Redesigning a small helical binder against a bacterial EIIB subunit

What is the target? It is a PTS transporter subunit EIIB from Lactobacillales, possibly one domain of a longer protein. In bacteria, EIIB subunits help pass a phosphoryl group to sugars as they are taken up.

The target's sequence is: MDYKELATNILKNVGGKENVNDVIHCVTRLRFHLKDESKANDTAIKNMDGVMDVIHAGGQYQVVIGPQVDDVYDALVKVGCFQKKEEVSLDQGQNDEKNMVKKIKNRKDYFLDF

What is being changed? It is a minibinder of 76 residues, built mostly of helices, which starts out like this: SEREWILEELRDIRLYFSKSKDKKLSKEAKRALKKFLSNSNIKELWLEFNKDQEFKTIKEVKQAFDDLIKFIKEAQ

Computed backbone of the complex, before any changes:
């Protein structure tokens, strides 16, 4: 996969670098803060090789890449001259994860409720 | 929320495997699964839910994600 080519095509189809306030990523998605989401071509982006989906959520234009998101983001930062930012994660809300792990360990009780 | 973030990650990973036309778990698919788990908030959940299950097919991996997603949704 040519990450530079994919990043260039995504950037063009979100309305160009001038339409992008910033871009961050999680483990699977590019997350754009666009000035005007109506300039983005959802269908064109969804159909790109290396793009799994496009989602409008949380005031973000999200492009689901999957396991190669780090490589695409690195290329995107270079192509668009964006400030590189760290991966977004769940550091602040780990209590629910711990509770879910406990429920998995005790899933015999959960299964009996089934 | 944390729960929604975890389900979002699971959905994206499940979608990755949905797009495979392979029956066997290819070297590329194994590498992708490893990458998802090494950096994700679901690593502990996945390892605990599946224990030492060895996956041989894409179908088995898809089913394991479907089962974990269902468990998390229902364990509320």

Where does the binder sit? One part of the site has the target's Val27, Thr28, Arg29 and Arg31, with Met52 and Pro67 nearby. Another runs from Leu90 through the acidic Asp96 and Glu97 to Met100, Ile104 and Arg107. The binder's first helix spans much of this surface, and its later helices cover the stretch from Glu97 to Arg107.

How are the outcomes known? Structures and binding outcomes alike are computer estimates based on predicted interfaces, and none has been measured. In each round, mutations go into the best design so far, and they are kept only if the prediction improves.

Is it true that mutating glutamate 2 to leucine, lysine 24 to glutamate and glutamate 44 to lysine would leave binding to the target unaffected? Yes, it is predicted to be essentially unchanged, so the starting design stays. Glu2 hydrogen-bonds to the backbone of the target's Asn95, Asp96 and Glu97, but its charge sits close to two acids. Leu2 gives up those bonds and still touches Asp96 and Glu97. Lys44 forms a salt bridge with the target's Glu97, where Glu44 was a like charge. Residue 24 touches nothing either way. The new salt bridge may offset the lost hydrogen bonds.

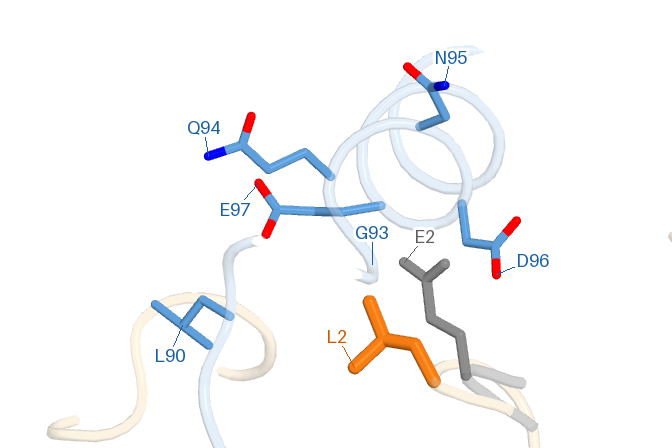
Close-up of glutamate 2 to leucine, old side chain in gray and new one in orange, with the target's Leu90, Gly93, Gln94, Asn95, Asp96 and Glu97 in blue. Each close-up shows one of several predicted models, with close polar atoms joined by dashes; the description keeps to bonds found in a majority of the models.

Can you tell me, please, whether binding gets worse or better with tyrosine 16 to tryptophan, glutamate 44 to arginine and aspartate 67 to glutamate? Better, by prediction, and all three mutations are carried forward. Trp16 rests against the target's Met52 and Pro67, just as Tyr16 did. Arg44 replaces a like charge near the target's Glu97 with a salt bridge. Residue 67 makes no contact before or after. The charge reversal at 44 is a plausible reason, though the three mutations were not tested apart.

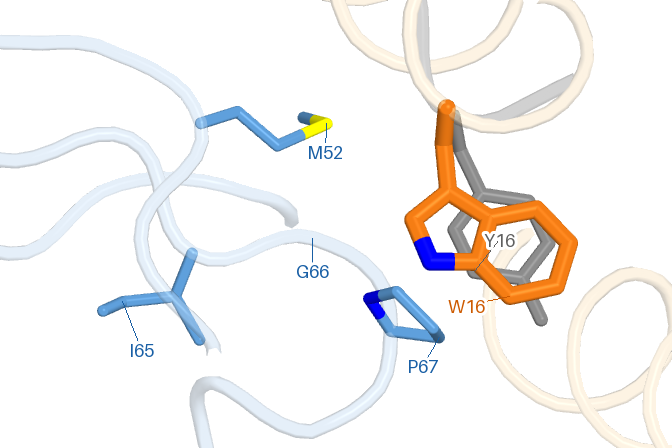
Close-up of tyrosine 16 to tryptophan, with the target's Met52, Ile65, Gly66 and Pro67.

What is the expected outcome of glutamate 2 to threonine with alanine 32 to glycine? Probably improved binding, and both join the best design so far. Glu2 was hydrogen-bonded to the backbone of the target's Asp96 while crowding it with like charge. Thr2 keeps contact with Asp96 and carries no charge. Gly32 has only a faint touch on Pro67, where Ala32 had a firmer one. Relief from repulsion at position 2 may be what helps.

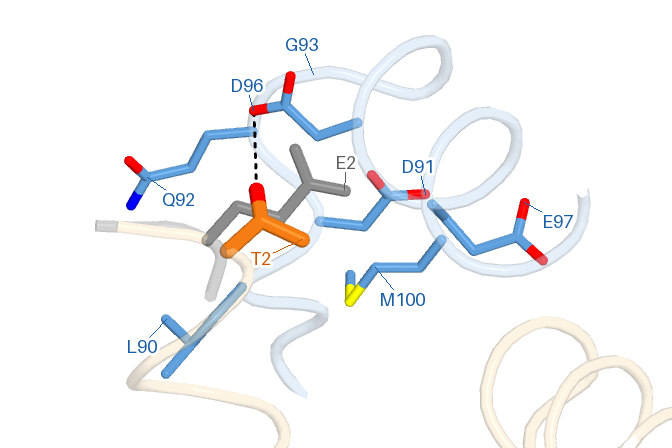
Close-up of glutamate 2 to threonine, with the target's Leu90, Asp91, Gln92, Gly93, Asp96, Glu97 and Met100.

If aspartate 12 to lysine and phenylalanine 49 to leucine went into the binder, would the complex be more or less stable? Far less stable, the model predicts, so neither is kept. Asp12 hydrogen-bonds to the target's Thr28 and forms a salt bridge with Arg29. Phe49 lies against Ile104 and Arg107, and its backbone hydrogen-bonds to Arg107. The model finds no reliable placement for the variant, so its new contacts cannot be read. Lysine would put a positive charge where Asp12 met Arg29, which may be part of the trouble.

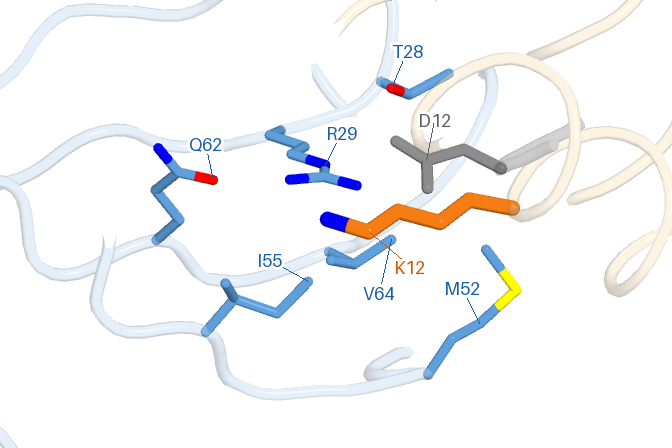
Close-up of aspartate 12 to lysine, the variant laid onto the earlier design's pose, with the target's Thr28, Arg29, Met52, Ile55, Gln62 and Val64.

Would you be able to tell me whether leucine 45 to glutamine and glutamate 48 to leucine damage the interface? Yes, binding is predicted to suffer badly, and the best design so far stands. Leu45 nestles against the target's Met100, Val101 and Ile104, while Gln45 only grazes Ile104. Glu48 contacts Ile104 and Lys105, while Leu48 reaches only faintly to Tyr110 and Leu112. A polar side chain probably suits the greasy surface at 45 poorly, but the two mutations came together.

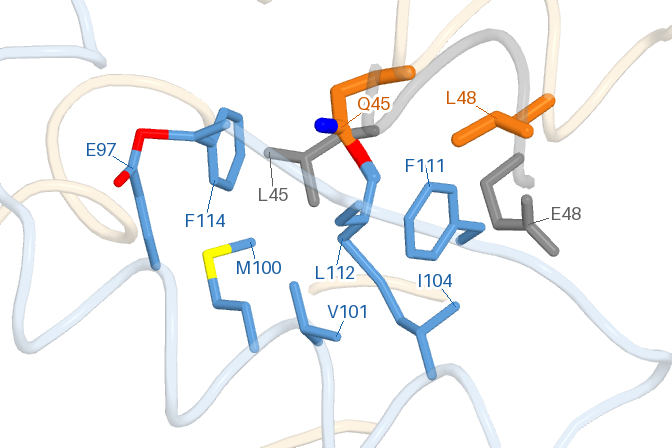
Close-up of leucine 45 to glutamine and glutamate 48 to leucine, with the target's Glu97, Met100, Val101, Ile104, Phe111, Leu112 and Phe114.

Is it true that threonine 2 to lysine and lysine 35 to isoleucine would leave binding unaffected? No, binding is predicted to drop, and both are set aside. Lys2 leaves the target's Asp96 for Leu90, Gly93 and Glu97. Ile35 still covers Pro67, but Lys35 also held salt bridges with Asp70 and Asp71. Losing those charge pairs is a likely cost, since isoleucine cannot replace them.

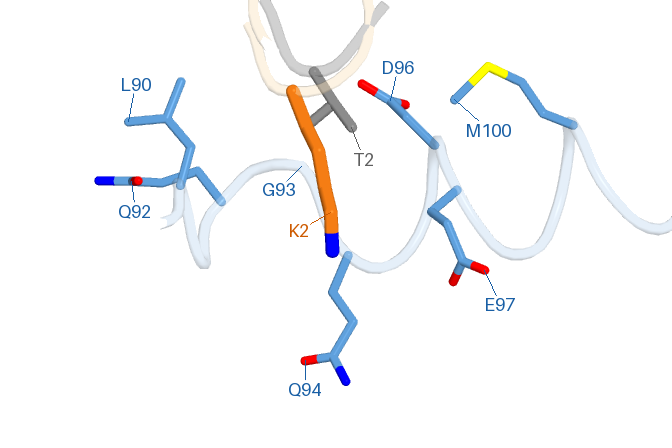
Close-up of threonine 2 to lysine, with the target's Leu90, Gln92, Gly93, Gln94, Asp96, Glu97 and Met100.

Can you tell me whether binding gets worse or better with glutamate 9 to glutamine, isoleucine 13 to leucine and leucine 68 to alanine? Worse, most likely, and the design goes back to what it was. Glu9 lies against the target's Cys26 and Val27 and hydrogen-bonds to the backbone of Val27. Gln9 keeps only a hydrogen bond to Thr28. Leu13 still meets Pro67, and Ala68 loses a faint touch on Ile104. The thinner contact at 9 may matter most, but nothing here isolates it.

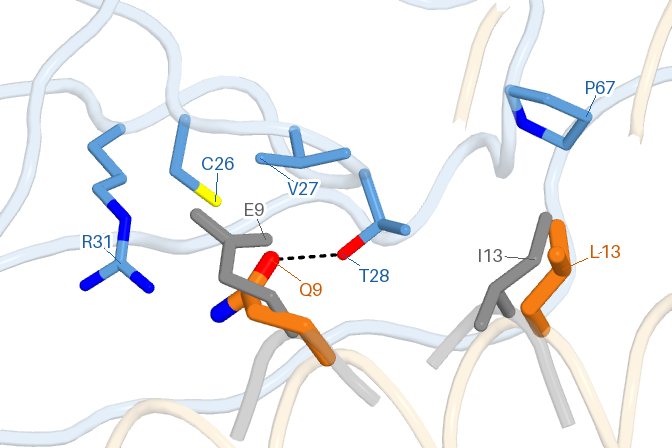
Close-up of glutamate 9 to glutamine and isoleucine 13 to leucine, with the target's Cys26, Val27, Thr28, Arg31 and Pro67.

What is the expected outcome of aspartate 12 to phenylalanine with phenylalanine 36 to leucine? Probably much weaker binding, so neither goes forward. Phe12 covers the target's Thr28, Arg29, Ile55 and Val64, more surface than Asp12 did, yet it loses the hydrogen bond to Thr28 and the salt bridge with Arg29. Leu36 shifts from Val27 and Thr28 to Pro67. Extra greasy contact seemingly does not repay the lost charge pairing.

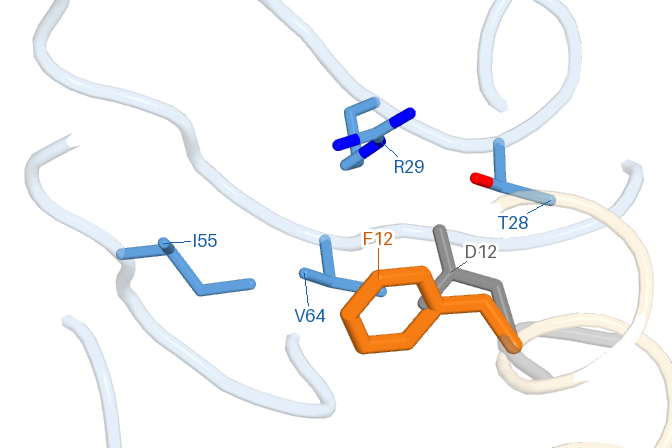
Close-up of aspartate 12 to phenylalanine, with the target's Thr28, Arg29, Ile55 and Val64.

If isoleucine 6 to methionine and glutamate 9 to histidine went into the binder, would the complex be more or less stable? About equally stable, by prediction, so the best design so far is unchanged. Met6 adds the target's Leu90 and Glu97 to the Met100 contact that Ile6 had. His9 stays against Cys26 and Val27 but drops the hydrogen bond to Val27's backbone. Leu45 also loses its hold on Val101 and Ile104. Gains and losses may simply cancel.

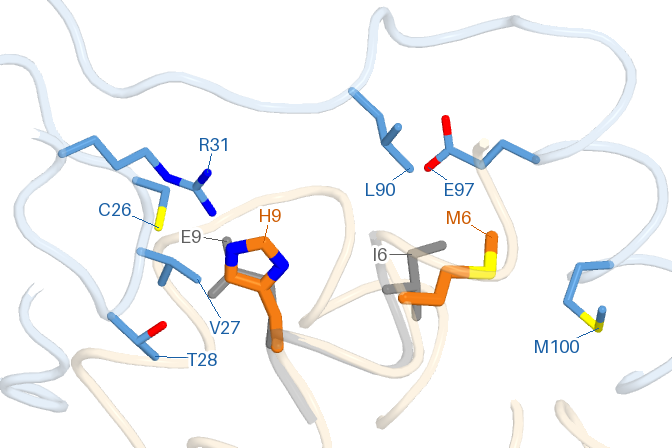
Close-up of isoleucine 6 to methionine and glutamate 9 to histidine, with the target's Cys26, Val27, Thr28, Arg31, Leu90, Glu97 and Met100.

Would you be able to tell me whether asparagine 39 to phenylalanine, leucine 45 to proline and isoleucine 72 to leucine damage the interface? Yes, binding likely suffers, and none is kept. Phe39 still touches the target's Val27 but loses Asn39's hydrogen bond to Glu87. Pro45 keeps Val101 and gives up Met100 and Ile104. Leu72 actually gains, meeting Met100 and Ile104. Proline fits poorly inside a helix, which may explain part of the drop.

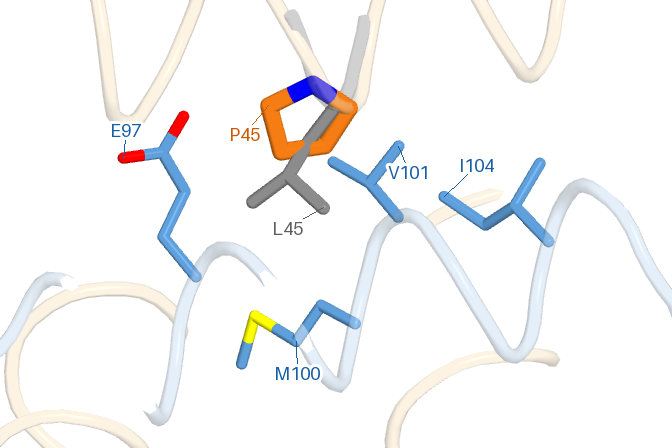
Close-up of leucine 45 to proline, with the target's Glu97, Met100, Val101 and Ile104.

Is it true that glutamate 8 to tryptophan, tryptophan 16 to phenylalanine and phenylalanine 36 to glutamine would leave binding unaffected? No, binding is predicted to fall sharply, and all three are dropped. Glu8 forms salt bridges with the target's Arg29 and Arg31, Trp16 covers Met52 and Pro67, and Phe36 sits on Val27 and Thr28. The variant has no trustworthy modelled position, so its own contacts are unknown. Tryptophan has no charge to offer the two arginines, which is one likely loss among three mutations.

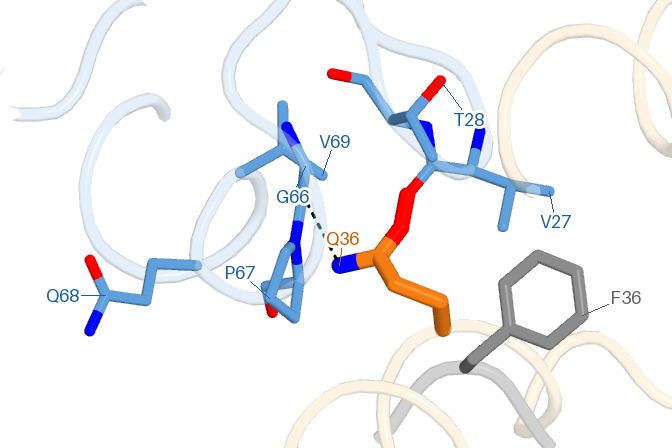
Close-up of phenylalanine 36 to glutamine, with the target's Val27, Thr28, Gly66, Pro67, Gln68 and Val69.

Can you tell me whether binding gets worse or better with glutamate 28 to tyrosine, leucine 45 to phenylalanine and phenylalanine 71 to leucine? Worse, most likely, so the earlier design remains. Phe45 meets the same target residues as Leu45: Met100, Val101 and Ile104. Leu71 keeps only Ile104, where Phe71 also covered Lys103 and Arg107. Tyr28 loses a faint touch on Gln68. The smaller side chain at 71 is a plausible weak point.

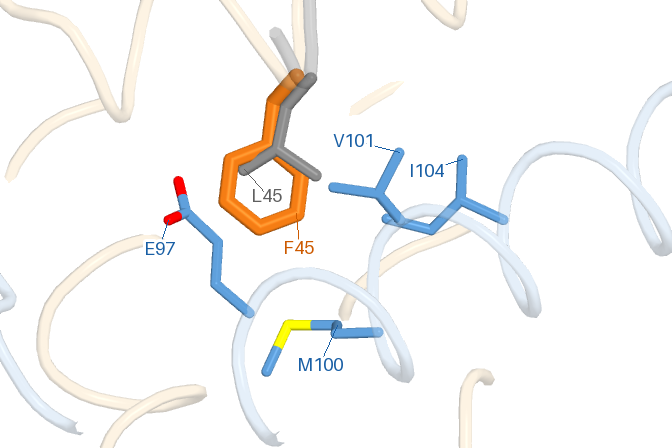
Close-up of leucine 45 to phenylalanine, with the target's Glu97, Met100, Val101 and Ile104.

What is the expected outcome of phenylalanine 36 to aspartate, asparagine 39 to phenylalanine and leucine 45 to phenylalanine? Probably far weaker binding, and none is retained. Asp36 leaves the target's Val27 and Thr28 for Pro67. Phe39 keeps Val27 but not the hydrogen bond to Glu87, while Phe45 holds all of Leu45's contacts and adds Glu97. Lys35 also loses its salt bridge with Asp70. A charged side chain is probably a poor match for the greasy contact at 36.

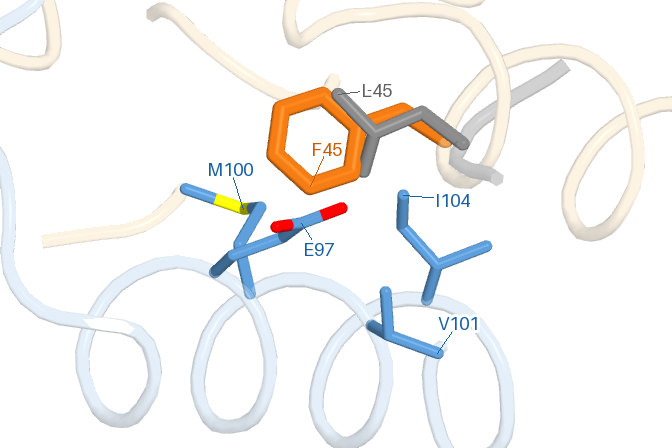
Close-up of leucine 45 to phenylalanine, in the variant that also changes residues 36 and 39, with the target's Glu97, Met100, Val101 and Ile104.

If leucine 68 to tryptophan and phenylalanine 71 to tyrosine went into the binder, would the complex be more or less stable? Less stable, the prediction says, so both are left out. Tyr71 abandons the target's Lys103, Ile104 and Arg107 for Phe111, and Trp68 touches nothing. Contacts elsewhere fade too: Thr2 leaves Asp96 and Ile6 leaves Met100. The binder seems to settle differently, though which mutation causes this is unclear.

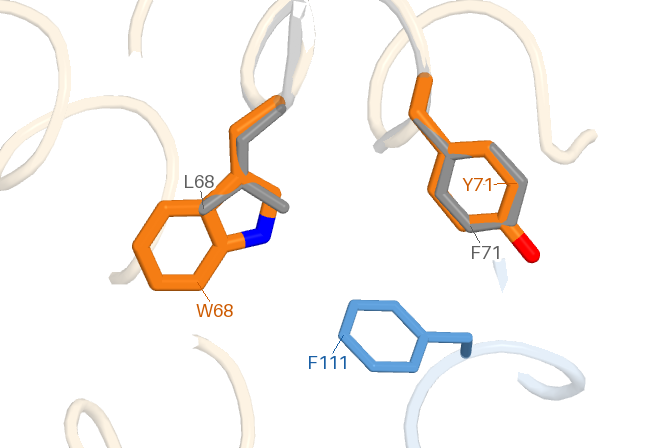
Close-up of leucine 68 to tryptophan and phenylalanine 71 to tyrosine, the old binder laid onto the new pose, with the target's Phe111.

Would you be able to tell me whether asparagine 41 to threonine and isoleucine 42 to leucine damage the interface? No, they likely benefit binding, and both enter the best design so far. Asn41 only lay against the target's Glu97, whereas Thr41 also hydrogen-bonds to it. Leu42 touches Val27, as Ile42 did. The added hydrogen bond is a reasonable explanation, although the pair was tested together.

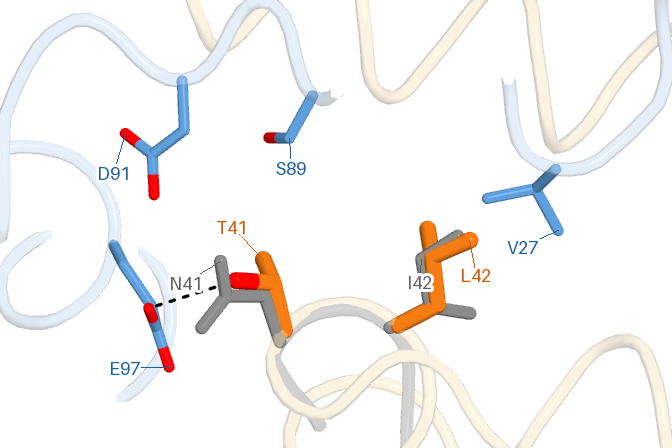
Close-up of asparagine 41 to threonine and isoleucine 42 to leucine, with the target's Val27, Ser89, Asp91 and Glu97.

Is it true that threonine 2 to isoleucine and tryptophan 5 to glutamate would leave binding unaffected? Yes, essentially, by prediction, so neither replaces what is there. In this design Thr2 hydrogen-bonds to the target's Asp91 and Asp96 and to the backbone of Gln92. Ile2 loses all of that but touches Leu90, Asp91 and Asp96. Glu5 only skims Ser89 and Leu90, which Trp5 covered properly. The contacts alone do not explain why binding holds.

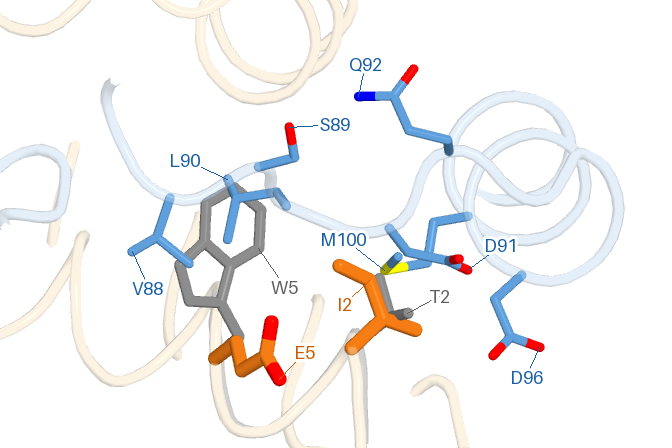
Close-up of threonine 2 to isoleucine and tryptophan 5 to glutamate, with the target's Val88, Ser89, Leu90, Asp91, Gln92, Asp96 and Met100.

Can you tell me whether binding gets worse or better with leucine 15 to phenylalanine, arginine 44 to tyrosine and phenylalanine 71 to aspartate? Worse, most likely, and the best design so far holds its place. Phe15 stays on the target's Met52. Tyr44 touches Glu97, Lys98 and Val101 but cannot form Arg44's salt bridge with Glu97. Asp71 keeps Ile104, loses Lys103 and Arg107, and pairs with Lys108 instead. One new salt bridge apparently does not cover these losses.

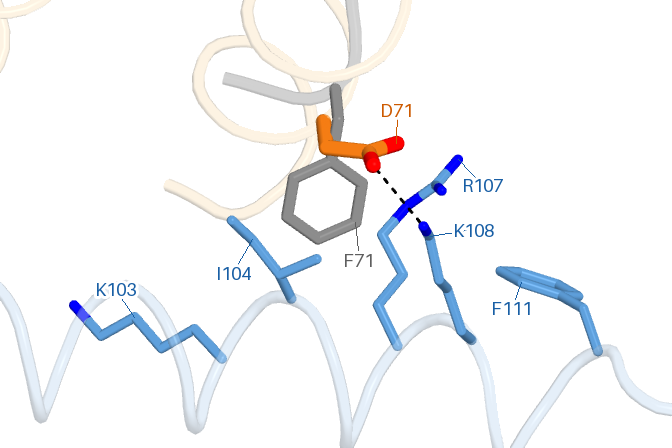
Close-up of phenylalanine 71 to aspartate, with the target's Lys103, Ile104, Arg107, Lys108 and Phe111.

What is the expected outcome of threonine 2 to aspartate with tryptophan 16 to phenylalanine? Probably diminished binding, so both are rejected. Asp2 hydrogen-bonds to the backbone of the target's Gly93, but it loses the bonds to Asp91 and Asp96 and brings a like charge up to Asp96. Phe16 keeps Met52 and Pro67 and adds Gln68. Repulsion at position 2 is the likelier culprit, though not a proven one.

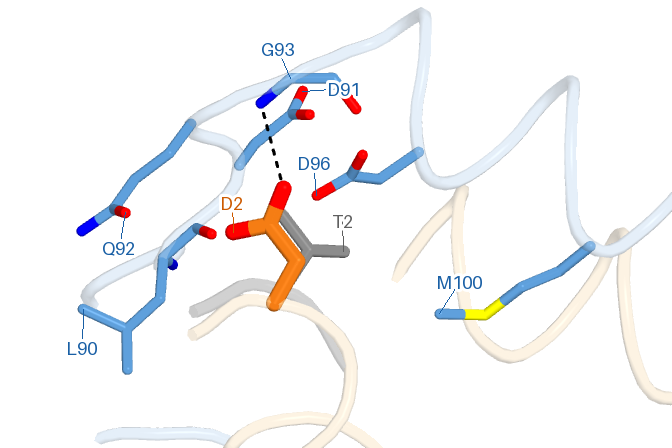
Close-up of threonine 2 to aspartate, with the target's Leu90, Asp91, Gln92, Gly93, Asp96 and Met100.

If glutamate 8 to lysine, lysine 19 to glutamate and phenylalanine 71 to tyrosine went into the binder, would the complex be more or less stable? Far less stable, by prediction, and none is adopted. Lys8 barely reaches the target's Arg29, and Glu8's salt bridges with Arg29 and Arg31 are gone. Glu19 still touches Met52. Tyr71 keeps Ile104 and Arg107 and hydrogen-bonds to the backbone of Lys103. Setting a positive charge before two arginines is the most plausible harm.

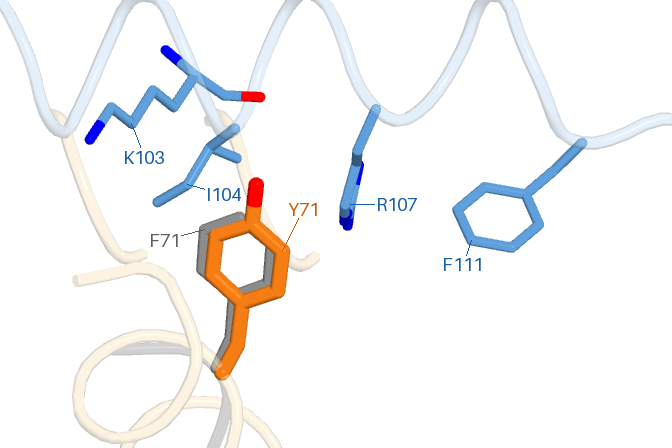
Close-up of phenylalanine 71 to tyrosine, with the target's Lys103, Ile104, Arg107 and Phe111.

Which design comes out best overall? It is the one completed by threonine 41 and leucine 42, which also carries threonine 2, tryptophan 16, glycine 32, arginine 44 and glutamate 67. It is predicted to bind far better than the starting design.

The final sequence is: STREWILEELRDIRLWFSKSKDKKLSKEAKRGLKKFLSNSTLKRLWLEFNKDQEFKTIKEVKQAFDELIKFIKEAQ

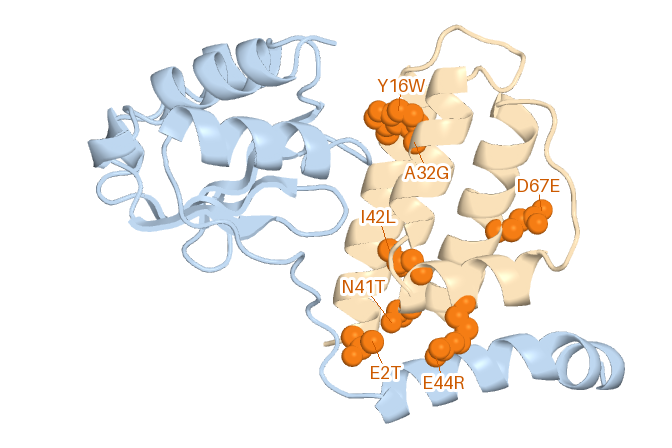
The whole final complex, target in pale blue and binder in pale orange, with the side chains that differ from the start shown as orange spheres.

What, then, does this target want from a binder? The predictions favor acids at positions 8 and 12, facing the target's Arg29 and Arg31; every replacement tried there came in a round that fell far. They favor a positive charge at 44 near Glu97, and lysine at 35 near Asp70 and Asp71. At position 2 they favor an uncharged side chain such as threonine beside Asp96, and at 41 a threonine that can hydrogen-bond to Glu97.

Where does it want greasy side chains? Phenylalanine looks best at 36, against Val27 and Thr28, and at 71, against Lys103, Ile104 and Arg107. Leucine looks best at 45, where even phenylalanine, which kept the contacts, appeared only in losing rounds. Positions 5, 6 and 9 look more forgiving, since one round changing 6 and 9 and another changing 2 and 5 held steady.

What is best avoided? Acids beside Asp96 and Glu97, positive charges beside Arg29, and polar or charged side chains at 36 and 45. Most of these mutations were tested in company, so each lesson is a predicted tendency rather than a settled rule.